Substitutions in a nanobody against a methyltransferase DNA-binding domain

The target is the methylated-DNA-[protein]-cysteine S-methyltransferase DNA binding domain-containing protein from a Gemmatimonadaceae bacterium.

Target sequence: MPDHTVDSILDTLATQRQRATYAAVAGVVNTAPRTLMQGRPRDPHHSWIVSKRTGQPTGYPDDQVAAELTERPEILGSREELLTWLSQVQ

Starting nanobody, numbered sequentially along the chain: QVKLQESGGGLVQPGGSLRLSCASSVPVSSSWFNGWYRQAPGKQRELVAGIFITGRTNYADSVKGRFTISRDDAKNTVFLQMNSLTTEDTAVYYCNARKFVGNRQKDYWGQGTQVTVSS

Predicted starting complex, target first:
């Protein structure tokens, strides 16, 4: 089993104010990008997983996107990048 | 503790080229991300180019095809090759390294180097 879940990844992304793409997170947790966030609320805590094309979470009201979302303009875009990034967090 | 020193800025004519260097006091491979940002007068600092520890690069749309970021681990240096410069590229350019200190990401910045594109 992978050591990471969607919830653990979200906690880390939110704490670090760091975006990652749906594809990157889906690659780490071995699921499809389209269903990754199914059933999860669209609130600021969950807004850190974003579309590669827009840099924004899909289908969120403007007031439910983290205020600091774009503070770091770079986005973790692949499974390898996200895994490497996660491995550096204590 | 991480010290970054930019060099290579200056005055250049439109259509010209410059190569910026960012020397790091620690191995550049210890940063999961290294970036070049720029800030023009009256504007916010923007990411121009970045390179992840994996080697993947990322560019602002306005510089794609003209600028190339690279990393030389042996020299502890990150470079920005800037070609086909226009007056719109005039700004102070800052290098950035991002690494974890404990469980928190920390950004380290150089002092900036001025790039002026003028005929």
């Amino acid at each position: 089993m992978p050591d990471h879940t969607v919830d653990s990844i979200l906690d880390t992304l939110a704490t670090q104010r760091q975006r990652a793409t749906y594809a990157a997170v889906a690659g780490v947790v071995n699921t499809a990008p389209r269903t990754l966030m199914q059933g999860r609320p669209r609130d600021p805590h969950h807004s850190w997983i974003v579309s590669k094309r827009t840099g924004q979470p899909t289908g969120y009201p403007d007031d439910q996107v983290a205020a600091e979302l774009t503070e770091r303009p770079e986005i973790l875009g692949s499974r390898e990048e996200l895994l490497t990034w996660l491995s550096q967090v204590q | 503790q991480v010290k970054l020193q930019e060099s290579g800025g200056g005055l250049v004519q439109p259509g010209g080229s410059l190569r910026l260097s960012c020397a790091s006091s620690v191995p550049v491979s210890s940063s999961w991300f290294n970036g070049w940002y720029r800030q023009a007068p009256g504007k916010q600092r923007e990411l121009v180019a970045g390179i992840f520890i994996t080697g993947r690069t990322n560019y602002a749309d306005s510089v794609k095809g003209r600028f190339t970021i690279s990393r030389d681990d042996a020299k502890n240096t990150v470079f920005l090759q800037m070609n086909s410069l226009t007056t719109e590229d005039t700004a102070v350019y800052y290098c950035n390294a991002r690494k974890f200190v404990g469980n928190r990401q920390k950004d380290y910045w150089g002092q900036g180097t001025q790039v002026t594109v003028s005929s």

All structures and binding effects here are computed, not measured.

We begin with F33→Y in the nanobody's CDR1, and predicted binding is improved. Both rings rest against target E74, and the added hydroxyl forms no new hydrogen bond, so the contacts leave the gain unexplained. This variant becomes the working design.

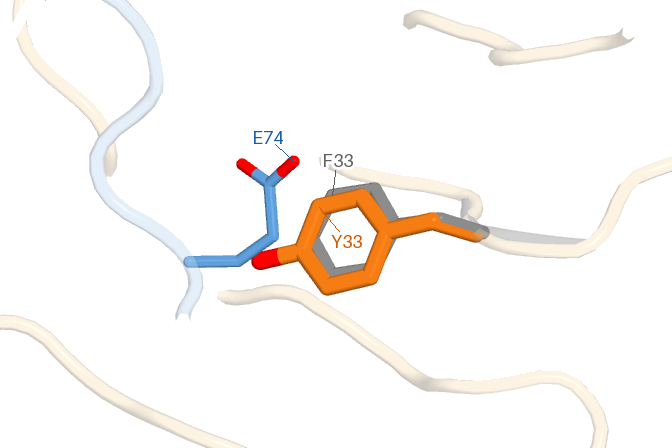
F33→Y beside target E74, with the old side chain gray, the new one orange and target residues blue. Only one of the repeated predictions is pictured each time, with dashes for its possible hydrogen bonds; the text counts only contacts that most of the models share.

Y33→G + F100→L scores far below the working design. The model cannot place this variant reliably. It gives up two aromatic rings, one against target E74 and one, in CDR3, against target Q16, W85, Q88 and V89. Either loss could be responsible.

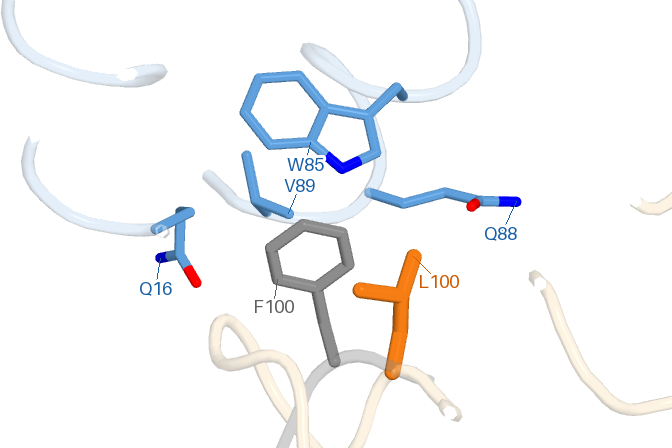
F100→L with target Q16, W85, Q88 and V89.

R56→S + R98→Y + Q105→W ranks far worse, with no dependable binding geometry. In the working design, the two arginines form salt bridges with target E81 and E74, respectively, while Q105 hydrogen-bonds to target Q16, Q18 and W85. Removing so much polar complementarity at once is probably costly.

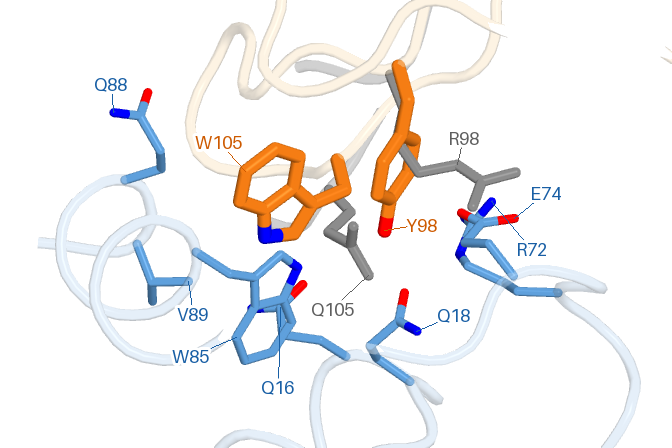
Q105→W and R98→Y with target Q16, Q18, R72, E74 and W85.

With N34→M + K99→G, the nanobody is expected to be a much stronger binder. Neither position touches the target consistently, before or after. Elsewhere, the backbone of binder S30 gains a hydrogen bond to target Q88, and F100 loses contact with target Q16. This suggests an indirect effect on how CDR1 and CDR3 sit. We keep both substitutions.

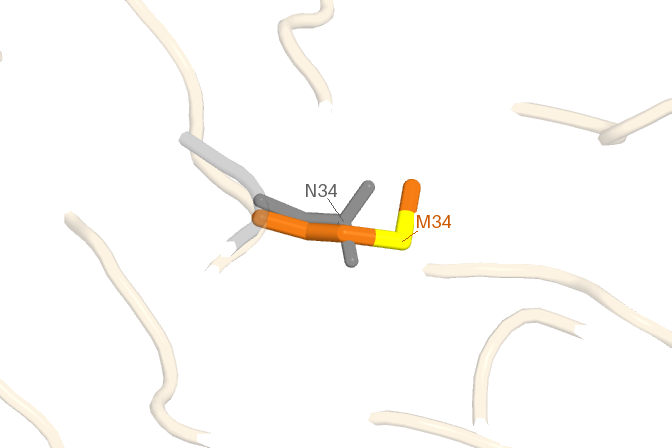
N34→M, with no target residue close enough to draw.

For T54→D + R104→N + Q105→D, predicted binding is sharply reduced, and the complex becomes uncertain. T54, in CDR2, lies against target E80 and E81 and hydrogen-bonds to the latter, so an aspartate there would face like charges. R104 only grazes target Q16, but replacing Q105 again disturbs its hydrogen-bond network. We cannot separate these effects.

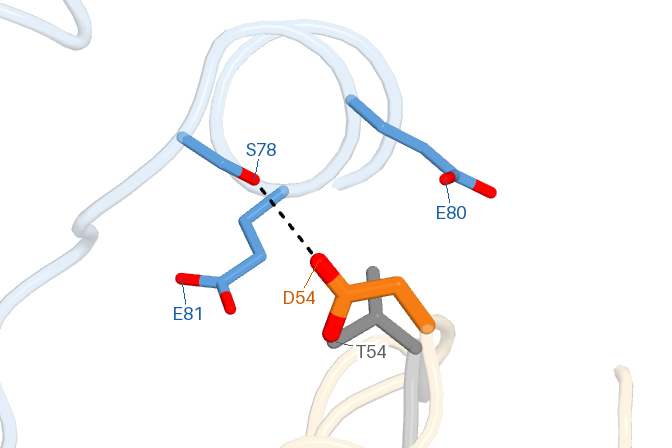
T54→D with target S78, E80 and E81.

D107→S, in CDR3, scores far below the working design. The aspartate forms a salt bridge with target R72, whereas the short, neutral serine finds no lasting partner, and the nanobody docks differently. That charge pair likely helps set the orientation.

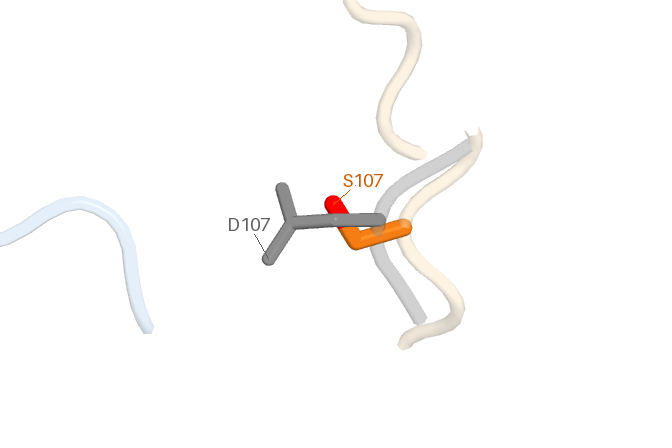
D107→S, with the old binder laid onto the new pose and no target residue close enough to draw.

Y33→N is expected to be a much weaker binder. With the ring against target E74 replaced by a small amide, no reliable pose emerges. Since phenylalanine and tyrosine both support the complex, the position appears to need a broad aromatic surface.

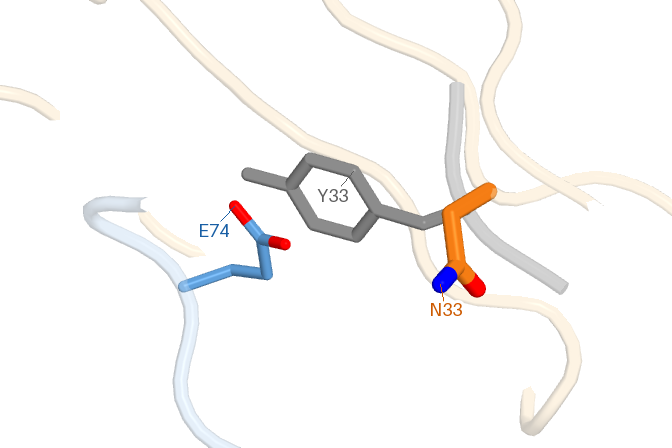
Y33→N near target E74, with the variant laid onto the earlier design's pose.

R56→Y, in CDR2, ranks far worse. Arginine supplies a salt bridge to target E81 and a hydrogen bond to the backbone of target I75. Tyrosine merely leans on target E80, and the pose shifts. Some contacts form elsewhere, but binder S30 loses target Q88, and W32 loses target Q18 and E74. This acidic patch seems to favor the long, positive side chain.

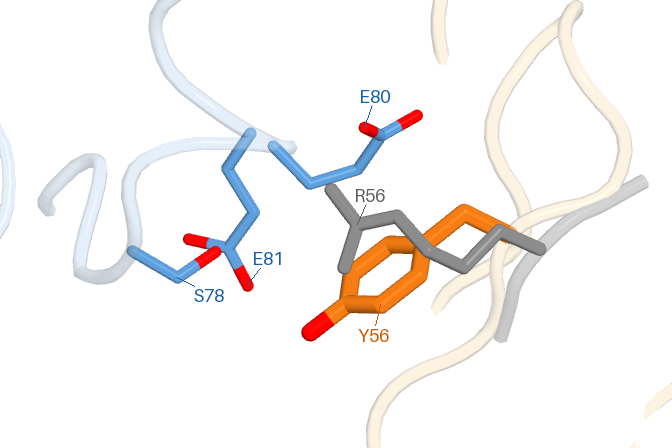
R56→Y with target S78, E80 and E81, the old binder laid onto the new pose.

After I53→V, predicted binding is essentially unchanged. Both branched, hydrophobic side chains touch target T84, so the extra carbon seems to matter little. The working design retains isoleucine.

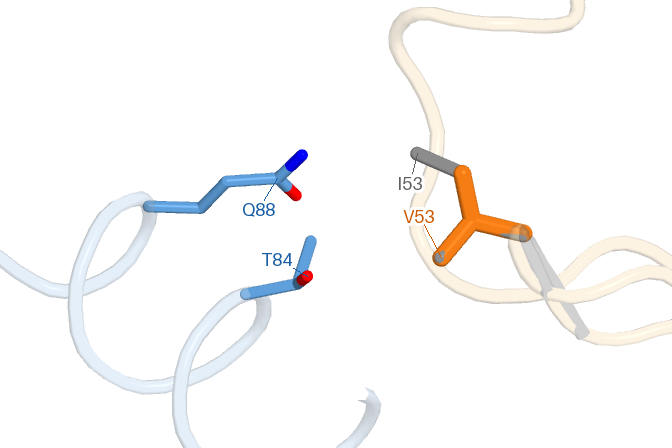
I53→V with target T84 and Q88.

W32→K + F100→L scores far below the working design and cannot be docked with confidence. W32, in CDR1, spans target Q18, E74, L76 and W85, a broad surface that a slender, charged lysine would cover poorly. Leucine also removes the ring against target W85, Q88 and V89, so the blame remains unassigned.

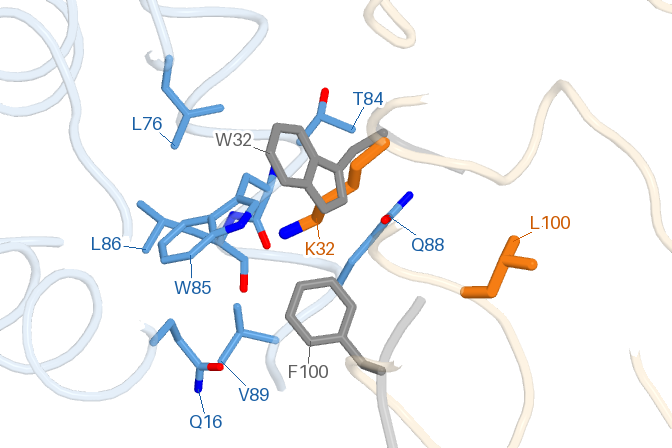
W32→K and F100→L with target L76, W85, Q88 and V89, the variant laid onto the earlier design's pose.

S31→I ranks better. Neither residue makes persistent contact with the target. The bulkier side chain might steady CDR1 next to W32, though the contacts offer no explanation. I31 joins the working design.

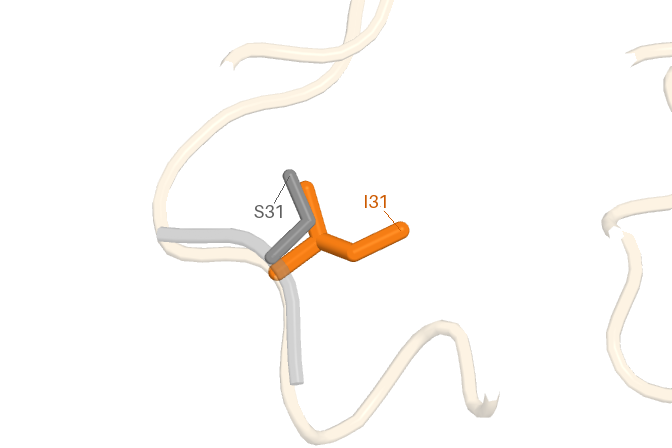
S31→I, with no target residue close enough to draw.

With N103→I, in CDR3, predicted binding is reduced. The hydrogen bond to target Q16 comes from the binder's backbone and survives, so no lost contact accounts for this. Perhaps asparagine suits the loop's shape or its exposure to water better.

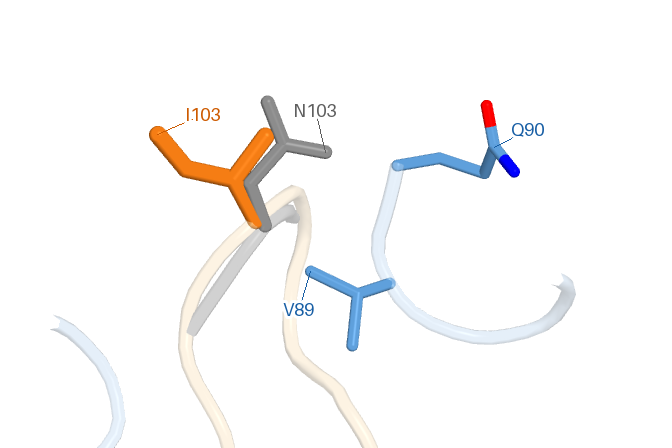
N103→I with target V89 and Q90.

F52→Y + R98→K + F100→W is expected to be a stronger binder. Y52, in CDR2, still lies against target E74, I75 and E81 and adds a hydrogen bond to the I75 backbone. K98, in CDR3, keeps the salt bridge to target E74 and now also packs against it, though it remains near the like-charged target R72. W100 still covers target W85, Q88 and V89 and adds a hydrogen bond to Q88. Binder Q105 loses some packing against target Q16. These conservative substitutions plausibly help by adding contacts while preserving ring and charge. None can be credited alone, and all three go forward.

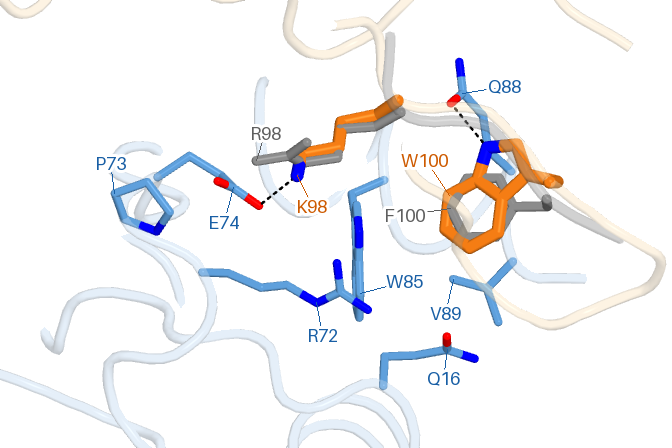
F100→W and R98→K with target R72, E74, W85, Q88 and V89.

R104→K ranks about the same. Arginine brushes target T15 and Q16, and lysine brushes only Q16. The charge is conserved at a peripheral position, which may be why so little changes. We stay with arginine.

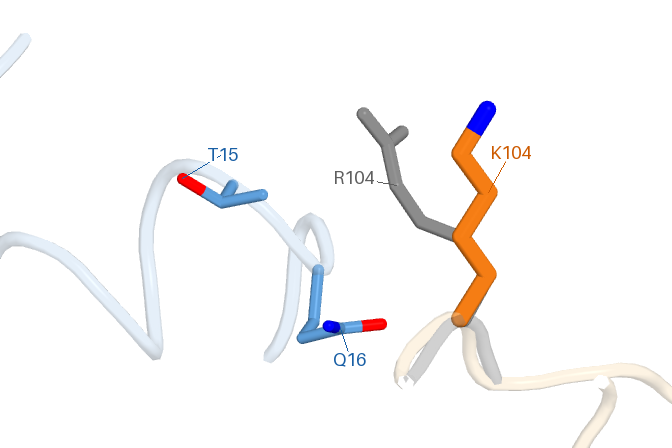
R104→K with target T15 and Q16.

For I53→D + T54→Y, predicted binding is greatly reduced, and the model settles on no trustworthy pose. Aspartate replaces a hydrophobic contact with target T84 and brings negative charge near an acidic helix. Tyrosine may be too large where threonine fits against target E80 and E81.

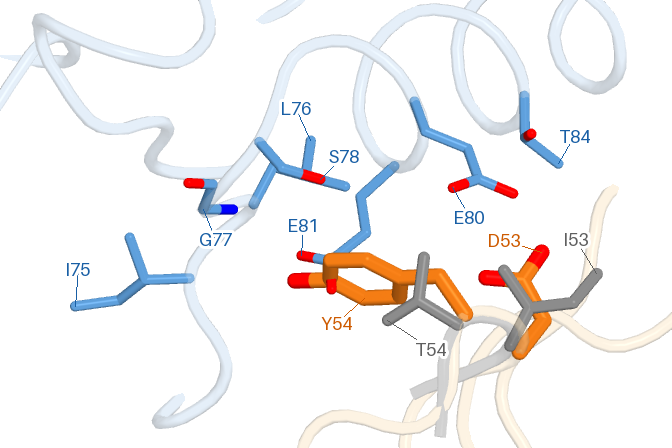
I53→D and T54→Y with target E80, E81 and T84, the variant laid onto the earlier design's pose.

W100→I scores far below the working design. Isoleucine still reaches target Q88 and V89, but loses both the contact with target W85 and the hydrogen bond to Q88. Together with the two leucine-containing variants, this suggests that the position needs an aromatic ring, beyond simple hydrophobicity.

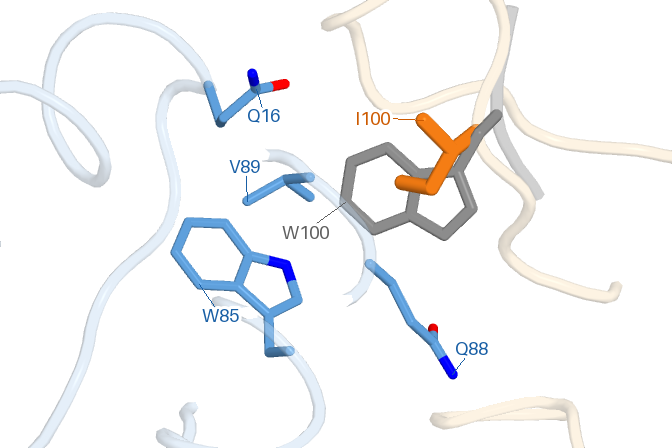
W100→I with target Q16, W85, Q88 and V89.

S30→R + T54→R is expected to be a much weaker binder. Position 30 keeps its backbone hydrogen bond to target Q88. We might imagine R54 pairing with target E80 or E81, but it only skims target T84, and threonine's packing and hydrogen bond disappear. That makes position 54 the likelier cause, though it is not isolated.

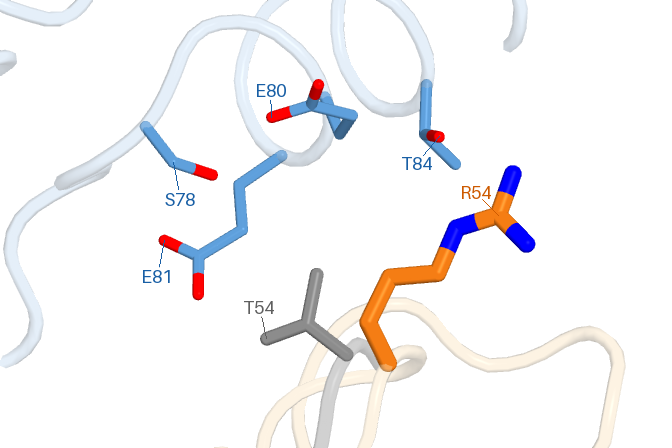
T54→R with target S78, E80, E81 and T84.

Y52→V + N103→S + R104→T ranks far worse. Valine touches only target E81, giving up target E74 and I75 along with the hydrogen bond, and binder K98 stops packing against E74. Positions 103 and 104 keep their contacts with target Q16, so the missing ring is the most plausible explanation.

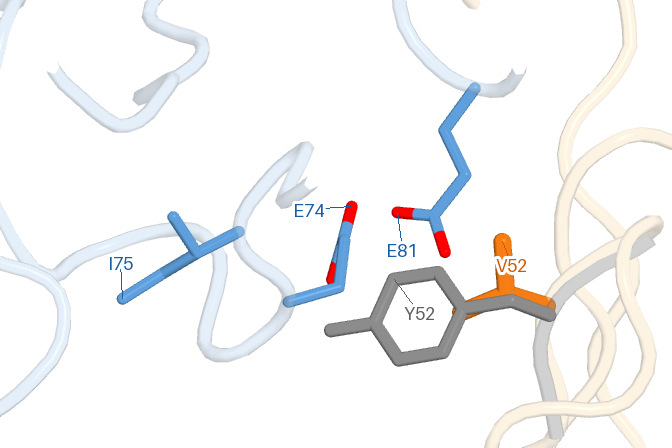
Y52→V with target E74, I75 and E81.

The best design overall carries S31→I + F33→Y + N34→M + F52→Y + R98→K + K99→G + F100→W. It ranks far better than the start, and its interface is predicted with confidence.

Final sequence: QVKLQESGGGLVQPGGSLRLSCASSVPVSSIWYMGWYRQAPGKQRELVAGIYITGRTNYADSVKGRFTISRDDAKNTVFLQMNSLTTEDTAVYYCNAKGWVGNRQKDYWGQGTQVTVSS

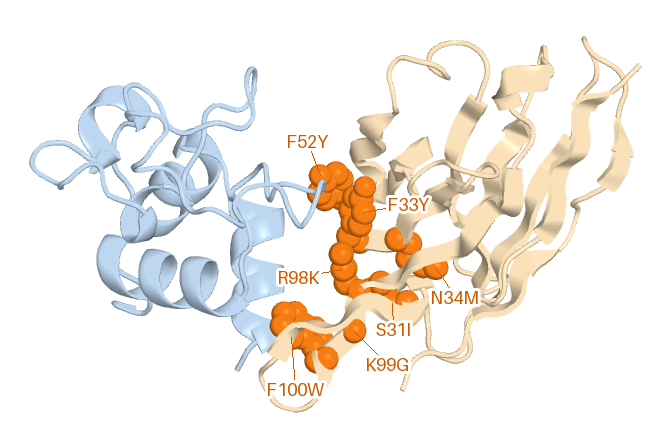
The whole final complex, with the target pale blue, the binder pale orange and the side chains that differ from the start as orange spheres.

So what does this target want? The predictions favor aromatic side chains at binder positions 33 and 52, around target E74 and I75, and at 100, against target W85, Q88 and V89, with W32 spanning the two patches. They favor matched charges: binder R56 with target E81, K98 or R98 with target E74, and D107 with target R72. They also support keeping a small polar threonine at 54, a branched hydrophobic residue at 53, asparagine at 103 and the hydrogen-bonding Q105, although the evidence for 32, 54 and 105 comes only from combined substitutions. Away from the contacts, they favor I31 and the pair M34 and G99. What they argue against is shrinking the aromatic rings, breaking the salt bridges, and putting acidic or bulky residues at 54, beside target E80 and E81.